A binder for this site on acyl-coenzyme A thioesterase 13 from Panpulmonata has to satisfy several kinds of chemistry at once. Hydrophobic side chains lie close to a helix bearing both positive and negative charges, and beside them runs a segment rich in glycine and alanine, where much of the available surface is backbone. The problem is to cover the nonpolar groups while giving the polar ones suitable partners.

Target sequence: MAARAGGRLTFDALKKFVADRAKSPGYESIFDQLKVVSGGDGNCSCELVVSPKMLNDFGTLHGGVTASLVDAVSTYALTTTGSGRPGSSVDLNISYLRPVKVNEVITISARTLSCGRTIAFSCVDITKTNTGQLVAQGRHSKFVGEPKTSGSSTSS

Starting binder, a 65-residue minibinder: LPDWIQDVIDDTLSMFVFPDEYDARVYEYEEDGKTYYEIQIYLKDGSDEVVYTSDYDEDGNQVYD

The predicted pose of the binder on its target:
């Protein structure tokens, strides 16, 4: 039987999933302008217009925001394949290649490289949307192991 | 239904920012003499559109391609 898709969000559900995260209080609101442009089969691409709140003291995209985008968008991609579990981060590695200025548009393209039962590996390219110039590359490994029972009250 | 199914449903719903907008339903099926469960998460907006599925064997291990 090959009908099992695995745990994964549909594309419309993924768009809602991402949009809703911007409505939560706190840090996730930094993504209020993040738009999902494609997704599924372990992939997710988003676009973002860089706003003033995302800048470092030099007026370019803050490296912490870049790292947060790698983290978030690779997690979105992961929800579309394999177990579909968003998991928790084990390792996040970012190479920073080019600055981005306010009002520039970037594309964040995540791809799930492998999703085992315990660990998933992803890569992310961030590019300037208009030119395709590479801004940053990331690698993300996540624990995606199955949840354990958390104190079942049932007998044997 | 096995006791672990509710734990899986609760964990799955925790991935959503607004879990109250979703509900879950479970379908039991057989394949080659073995029992499996499909857990479907759907929107409660009247469409009943399934937004996420996952399948488990009777021991609670997720099965997927």
């Amino acid at each position: 039987m090959a009908a099992r898709a695995g745990g994964r969000l549909t594309f419309d559900a993924l768009k809602k999933f991402v949009a809703d995260r911007a409505k939560s209080p706190g840090y996730e609101s930094i993504f209020d302008q993040l738009k999902v442009v494609s997704g599924g089969d372990g992939n997710c691409s988003c676009e973002l217009v860089v706003s003033p709140k995302m800048l470092n003291d030099f007026g370019t995209l803050h490296g912490g925001v870049t790292a947060s985008l790698v983290d978030a968008v690779s997690t979105y991609a992961l929800t579309t394949t394999g177990s579909g579990r968003p998991g928790s981060s084990v390792d996040l590695n970012i190479s920073y290649l080019r600055p981005v200025k306010v009002n520039e548009v970037i594309t964040i393209s995540a791809r799930t490289l492998s999703c085992g039962r315990t660990i998933a590996f992803s890569c992310v390219d961030i590019t300037k949307t208009n030119t395709g110039q590479l801004v940053a590359q990331g690698r993300h490994s996540k624990f995606v192991g199955e949840p354990k029972t958390s104190g079942s009250s049932t007998s044997s | 239904l096995p006791d672990w199914i509710q734990d899986v449903i609760d964990d799955t719903l925790s991935m959503f920012v607004f879990p109250d907008e979703y509900d879950a339903r479970v379908y039991e099926y057989e394949e080659d003499g073995k029992t499996y469960y499909e857990i479907q998460i759907y929107l409660k907006d009247g469409s009943d559109e399934v937004v996420y599925t996952s399948d488990y064997d009777e021991d609670g291990n997720q099965v997927y391609d």

The structures and effects described here all come from computation, and none from laboratory measurement.

At the start, binder Met15 and Phe16 rest on target Leu9 and Phe17, while binder Val17 and Phe18 lie against the target helix around Asp20. The binder's third strand makes backbone hydrogen bonds with target Gly7 and Thr10. Every mutation below is in the binder, and each mutant is compared with the parent sequence, meaning the best design up to that point.

## Mutant 1: Glu30Gln and Tyr64Arg

Glu30, in the first strand, has no lasting target contact, while loop residue Tyr64 lies against target Gly6, Gly82 and Ser83. Predicted binding is stronger, and both mutations enter the parent sequence. Gln30 still has no partner. Arg64 keeps the Gly82 and Ser83 contacts and hydrogen-bonds to the backbone of target Gly116, and binder Asp11 gains a salt bridge with target Arg85. These polar links may explain the gain, though neither mutation is tested alone.

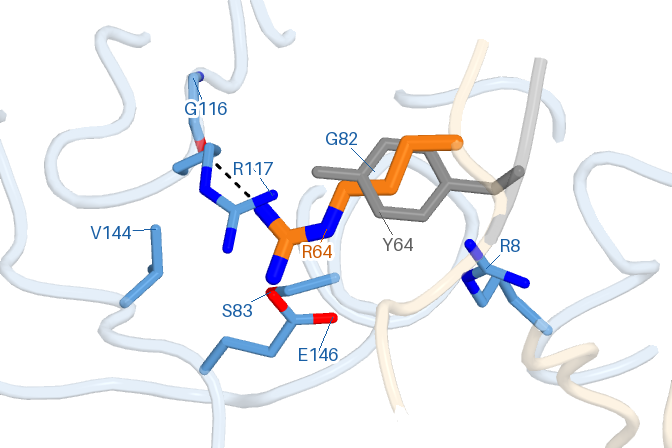
Tyr64Arg near target Gly82, Ser83 and Gly116, with the old side chain gray, the new one orange and target residues blue. The close-ups each come from a single predicted structure, whose polar contacts are dashed; a bond that most other predictions lack is treated as absent in the text.

## Mutant 2: Tyr36Ile and Val51Leu

Tyr36, in the second strand, touches target Ala3. Val51, in the third, pairs its backbone with target Thr10 and its side chain with Ala13. The mutant is predicted to bind far more weakly, and no reliable bound structure emerges. The longer leucine may fit poorly beside the target helix, but losing the tyrosine could also be responsible.

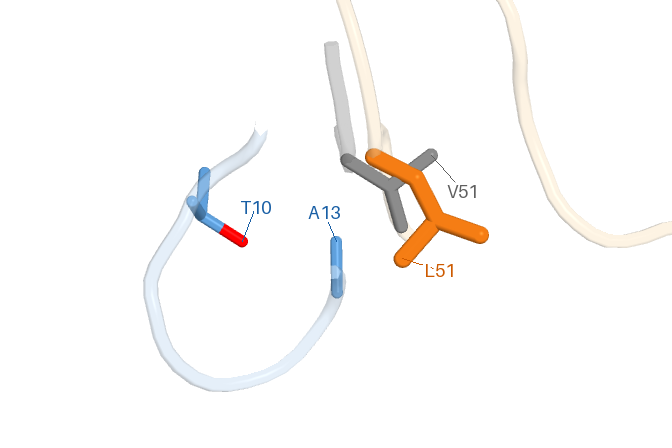
Val51Leu beside target Thr10 and Ala13.

## Mutant 3: Thr53Ile

Thr53, in the third strand, forms hydrogen bonds with target Gly7 and Arg8. The predicted effect is negative. Ile53 only grazes target Gly6, Gly7 and Arg8, and binder Val63 also loses its hydrogen bond to Arg8. In this parent sequence, the threonine hydroxyl appears to support a polar network that isoleucine cannot maintain.

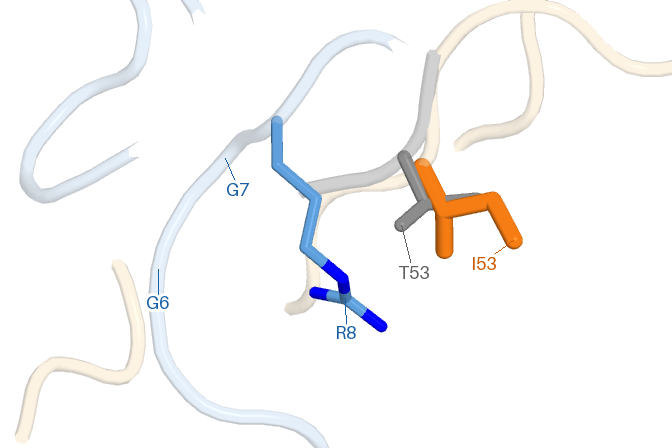
Thr53Ile alongside target Gly6, Gly7 and Arg8.

## Mutant 4: Leu43Ile

Leu43, in the second strand, leans on target Lys16. This mutation is expected to reduce affinity sharply, and it leaves the binder's placement uncertain. The two isomers are similarly hydrophobic, so shape is the likely issue: branching next to the backbone may spoil the fit against the lysine or within the binder itself.

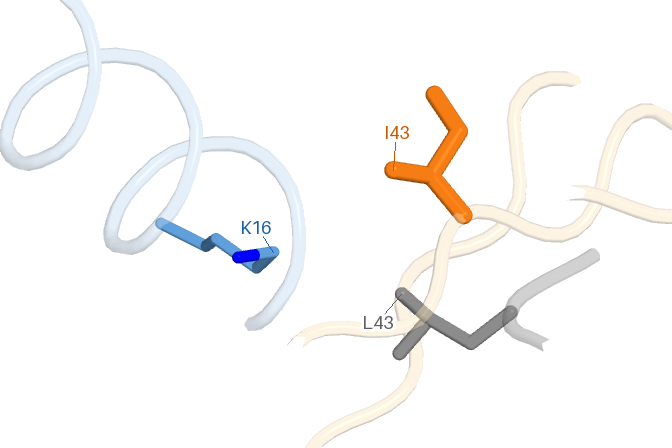
Leu43Ile, overlaid on the earlier design's pose, near target Lys16.

## Mutant 5: Tyr29His and Glu49Gln

Tyr29, in the first strand, touches target Ala3 and hydrogen-bonds to the backbone of Arg4. Loop residue Glu49 has no persistent partner. Predicted binding is much weaker. His29 touches Arg4 without the hydrogen bond, the salt bridge from binder Glu38 to that arginine disappears, and Gln49 finds no partner either. The shorter ring may hold the target's N-terminus less well, although a contribution from Gln49 cannot be excluded.

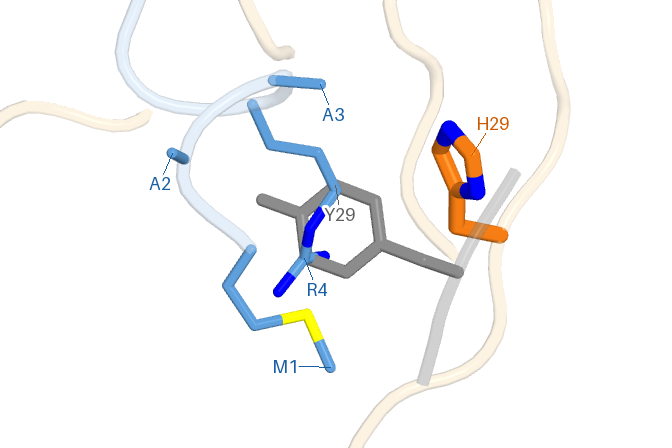
Tyr29His beside target residues Met1 to Arg4.

## Mutant 6: Thr53Ile and Arg64Tyr

Thr53 hydrogen-bonds to target Gly7 and Arg8, while Arg64 touches Gly82 and Ser83 and bonds to the Gly116 backbone. The pair is predicted to bind more weakly. Ile53 makes a backbone bond with Gly7, but binder Val51 loses its pairing with target Thr10. Tyr64 touches target Gly6, Gly82, Ser83 and Arg117 without bonding to Gly116. Since Thr53Ile alone is already unfavorable in this parent sequence, the result says little about position 64.

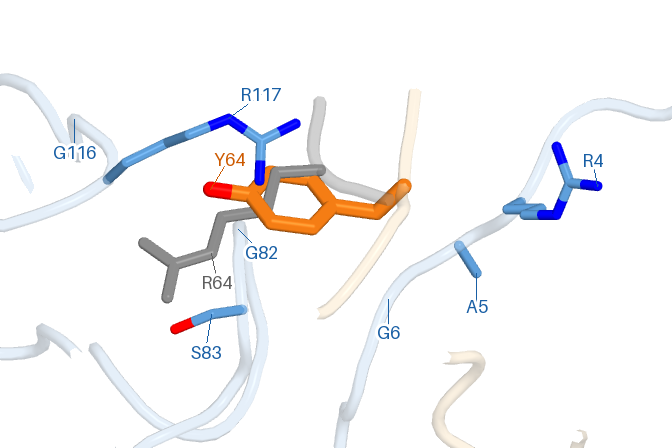
Arg64Tyr among target Gly6, Gly82, Ser83, Gly116 and Arg117.

## Mutant 7: Tyr29Phe and Tyr52Gln

Tyr29 engages target Ala3 and the Arg4 backbone. Tyr52, in the third strand, lies across target Arg8, Leu9 and Gly84 and hydrogen-bonds to the Ser83 backbone. The predicted effect is strongly negative, with no dependable model of the complex. One mutation removes a hydroxyl and the other a ring that bridges two target segments, and either loss could be costly.

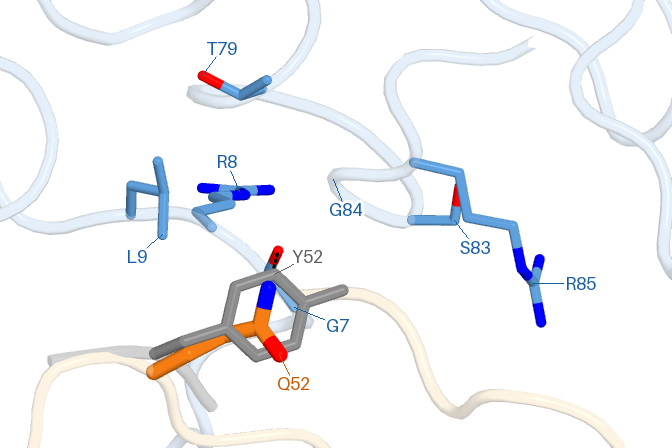
Tyr52Gln near target Arg8, Leu9, Ser83 and Gly84.

## Mutant 8: Thr12Val and Glu31Val

Helix residue Thr12 just brushes target Arg85, and first-strand Glu31 touches target Ala2. Together the mutations are expected to reduce affinity. Val12 remains a marginal contact, and Val31 reaches target Met1 as well as Ala2. The added nonpolar contact may not make up for hydrogen bonds lost from binder Thr53 and Val63 to the target's Gly7–Arg8 segment.

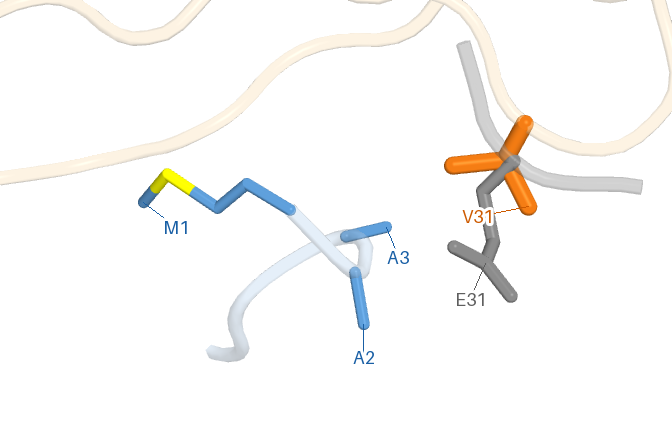
Glu31Val beside target Met1, Ala2 and Ala3.

## Mutant 9: Glu31Asp and Asp55Asn

Glu31 rests against target Ala2, and third-strand Asp55 against target Arg4. Here predicted binding is weaker. Asp31 and Asn55 keep those contacts and add hydrogen bonds to the backbones of Ala3 and Arg4, respectively. However, binder Thr53 and Val63 lose the same bonds as in the previous mutant, suggesting that the new interactions come at the expense of existing ones.

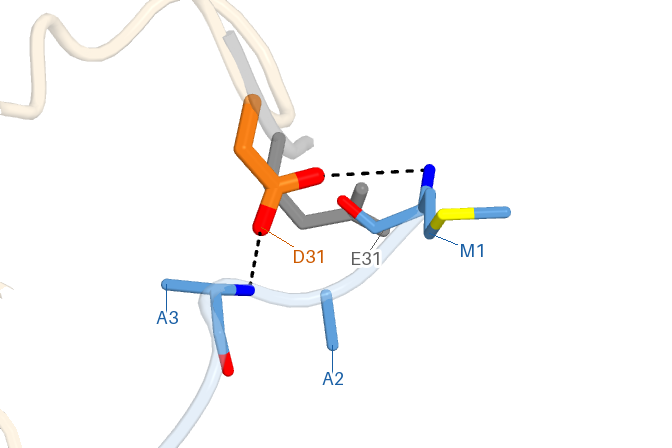
Glu31Asp next to target Met1, Ala2 and Ala3.

## Mutant 10: Val51Ala and Asp55Tyr

Val51 pairs with the backbone of target Thr10 and touches Ala13, while Asp55 touches target Arg4. This mutant is predicted to bind more tightly and becomes the parent sequence. Ala51 gives up Ala13 but keeps the backbone bond. Tyr55 covers target Arg4 and Ala5, and both it and binder Val63 now pair with the Gly6 backbone, though binder Glu38 loses its salt bridge to Arg4. A smaller residue at one end of the strand and a broad ring at the other may seat it better, but their contributions are not separated.

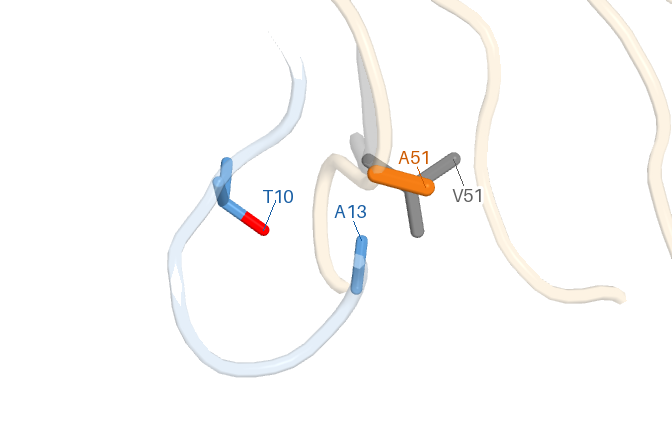
Val51Ala beside target Thr10 and Ala13.

## Mutant 11: Ala51Leu and Thr53Ile

Ala51 and Thr53 now meet the target through backbone pairing alone, with Thr10 and Arg8 respectively. A large drop in affinity is predicted. Both pairings survive and Leu51 touches target Ala13, while binder Tyr56 loses a hydrogen bond to target Arg85. The contacts hardly explain so large an effect, although both mutants containing Leu51 fare very poorly, which hints at crowding.

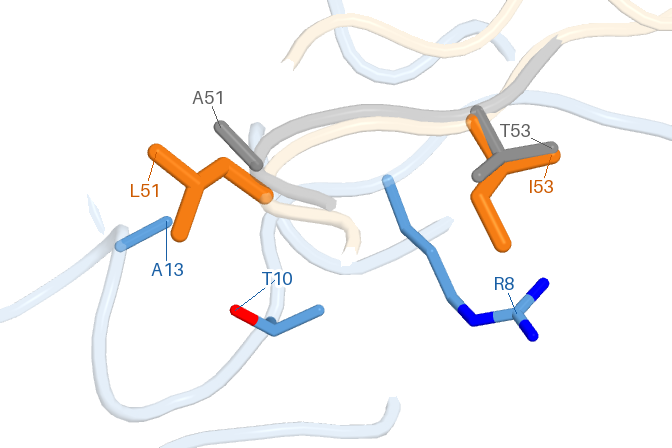
Ala51Leu and Thr53Ile along target Arg8, Thr10 and Ala13.

## Mutant 12: Asp11Thr and Tyr22Asn

Helix residue Asp11 forms a salt bridge with target Arg85, and first-strand Tyr22 lightly touches target Lys16 and Asp20. Predicted binding is far weaker, and the complex cannot be modelled with confidence. Threonine cannot supply the charge that complements the arginine, but removing the tyrosine ring may also matter, perhaps to the binder's own fold.

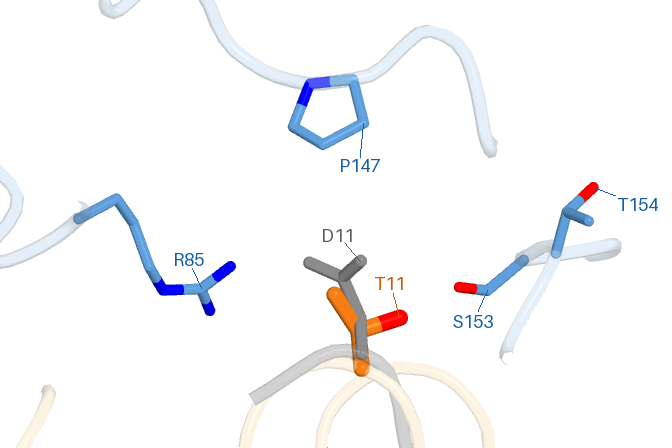
Asp11Thr, placed on the earlier design's pose, near target Arg85.

## Mutant 13: Glu21Tyr

Loop residue Glu21 forms a salt bridge with target Lys16 while sitting near the like charge of target Asp20. The predicted effect is large and negative, and no convincing binding arrangement remains. Tyrosine removes attraction and repulsion together, so the salt bridge probably outweighs the repulsion, though the bulky ring may also be hard to accommodate.

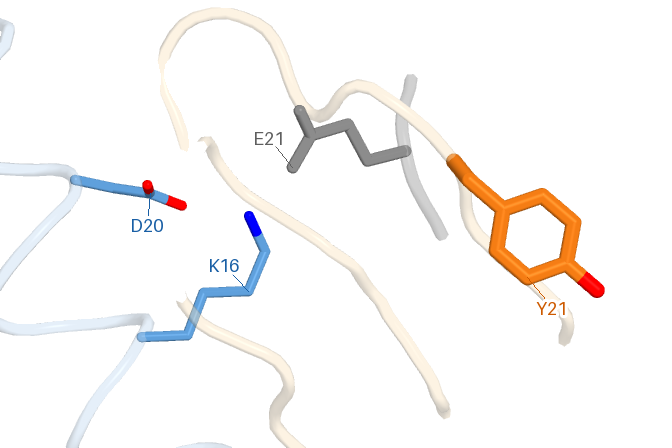
Glu21Tyr, superimposed on the earlier design's pose, with target Lys16 and Asp20.

## Mutant 14: Tyr22Asp and Val63Leu

Tyr22 makes only glancing contact with target Lys16 and Asp20. Loop residue Val63 touches target Ala5 and pairs with the Gly6 backbone. The mutant is predicted to bind much more weakly, with no well-defined position on the target. Leucine could disturb the backbone pairing. Alternatively, this and mutant 12 may both suffer from replacing the ring at 22 with a small polar group.

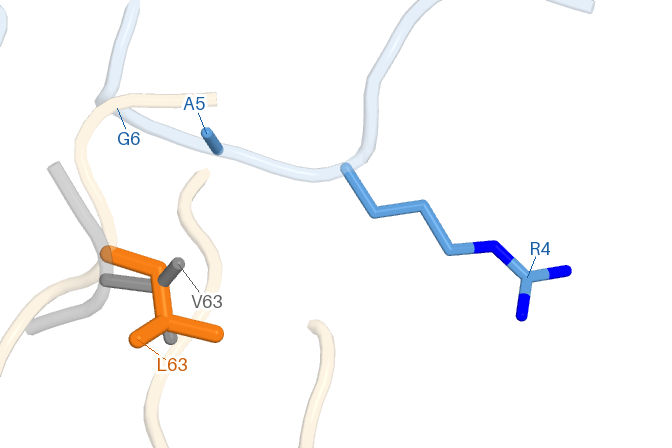
Val63Leu, laid over the earlier design's pose, beside target Arg4, Ala5 and Gly6.

## Mutant 15: Asp65Ile

Asp65, the binder's C-terminal residue, forms a salt bridge with target Arg8. The mutation is expected to reduce affinity greatly, and it yields no trustworthy bound structure. The likely cost is the exchange of a carboxylate side chain for a hydrocarbon in an arginine-rich neighborhood.

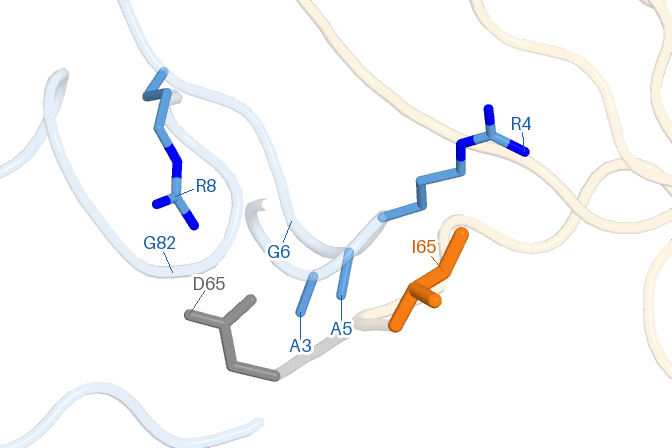
Asp65Ile, set on the earlier design's pose, near target Arg4 and Arg8.

## Mutant 16: Thr53Ile

In the current parent sequence, which carries Ala51 and Tyr55, Thr53 makes only a backbone pairing with target Arg8. Predicted binding is stronger, and Ile53 is carried forward. The pairing persists, while binder Met15 gains contact with target Thr79 and binder Gln62 with target Gly6.

The contrast with mutant 3 suggests that once threonine's additional hydrogen bonds are gone, a nonpolar residue well suited to strands can replace it profitably. Mutant 11 differs from this one only by Leu51, which ties its large predicted loss to that leucine.

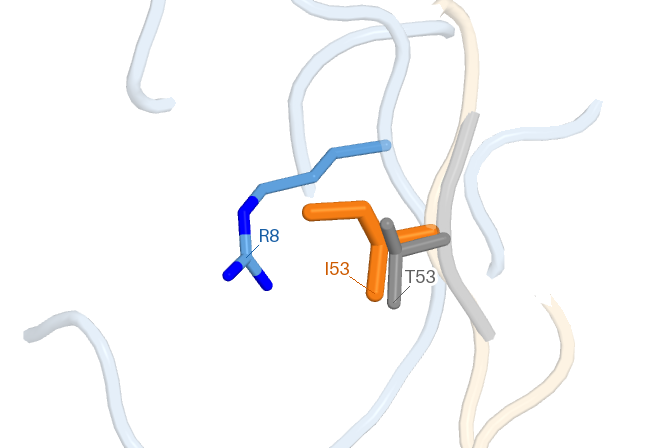
Thr53Ile next to target Arg8.

## Mutant 17: Ser47Thr

Ser47 sits in a loop with no sustained target contact. Predicted binding is essentially unchanged, and the parent sequence keeps its serine. Thr47 likewise makes no lasting contact, as might be expected of a conservative change away from the interface.

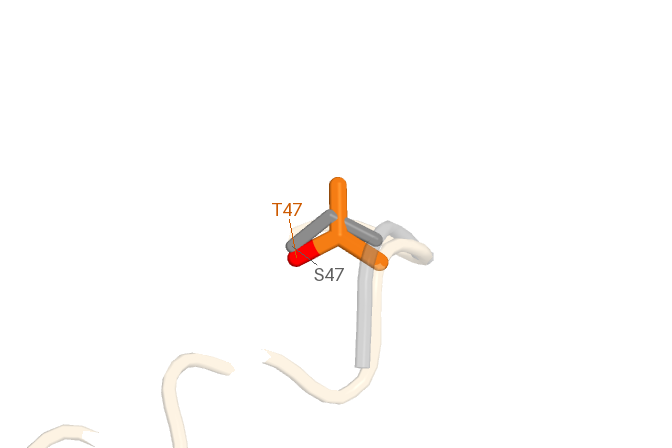
Ser47Thr, with no target residue near enough to be drawn.

## The design and its site

The best design overall is mutant 16, carrying Glu30Gln, Val51Ala, Thr53Ile, Asp55Tyr and Tyr64Arg. It is predicted to bind far more tightly than the starting binder, and its interface is modelled with confidence.

Final sequence: LPDWIQDVIDDTLSMFVFPDEYDARVYEYQEDGKTYYEIQIYLKDGSDEVAYISYYDEDGNQVRD

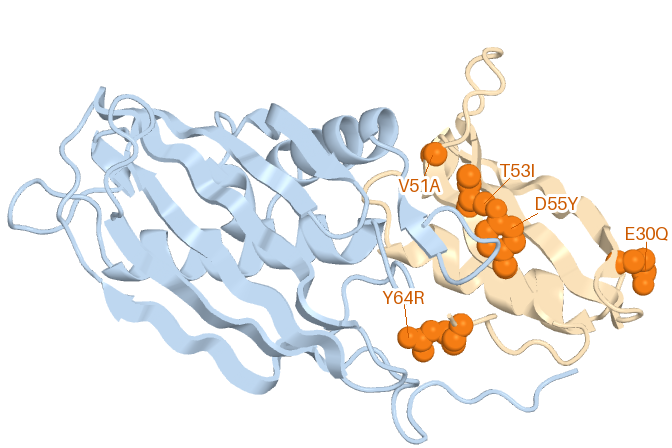
The whole final complex, with the target pale blue, the binder pale orange and side chains that differ from the start shown as orange spheres.

The predictions favor a binder that pairs its backbone with target Thr10, Arg8 and Gly6, using positions 51, 53, 55 and 63. The preferred combination has a small residue at 51 and aromatic rings at 52 and 55, with isoleucine at 53 favored only once Ala51 and Tyr55 are present. Binder residues 15 to 18, never varied here, provide hydrophobic cover for target Leu9, Phe17 and the adjoining helix surface.

Around this core, the predictions favor an acidic residue at binder position 21 for target Lys16, with Leu43 against the same lysine. They also favor Asp65, although its salt bridge to target Arg8 is not evident in the final model. Support for binder Asp11, Tyr22, Tyr29, Tyr52, Tyr55 and Arg64 is less direct, since each was changed only alongside another residue. The changes to avoid are leucine at 51, isoleucine at 43, bulky uncharged replacements for the acids at 21 and 65, and new side-chain contacts that come at the cost of hydrogen bonds along the target's strand.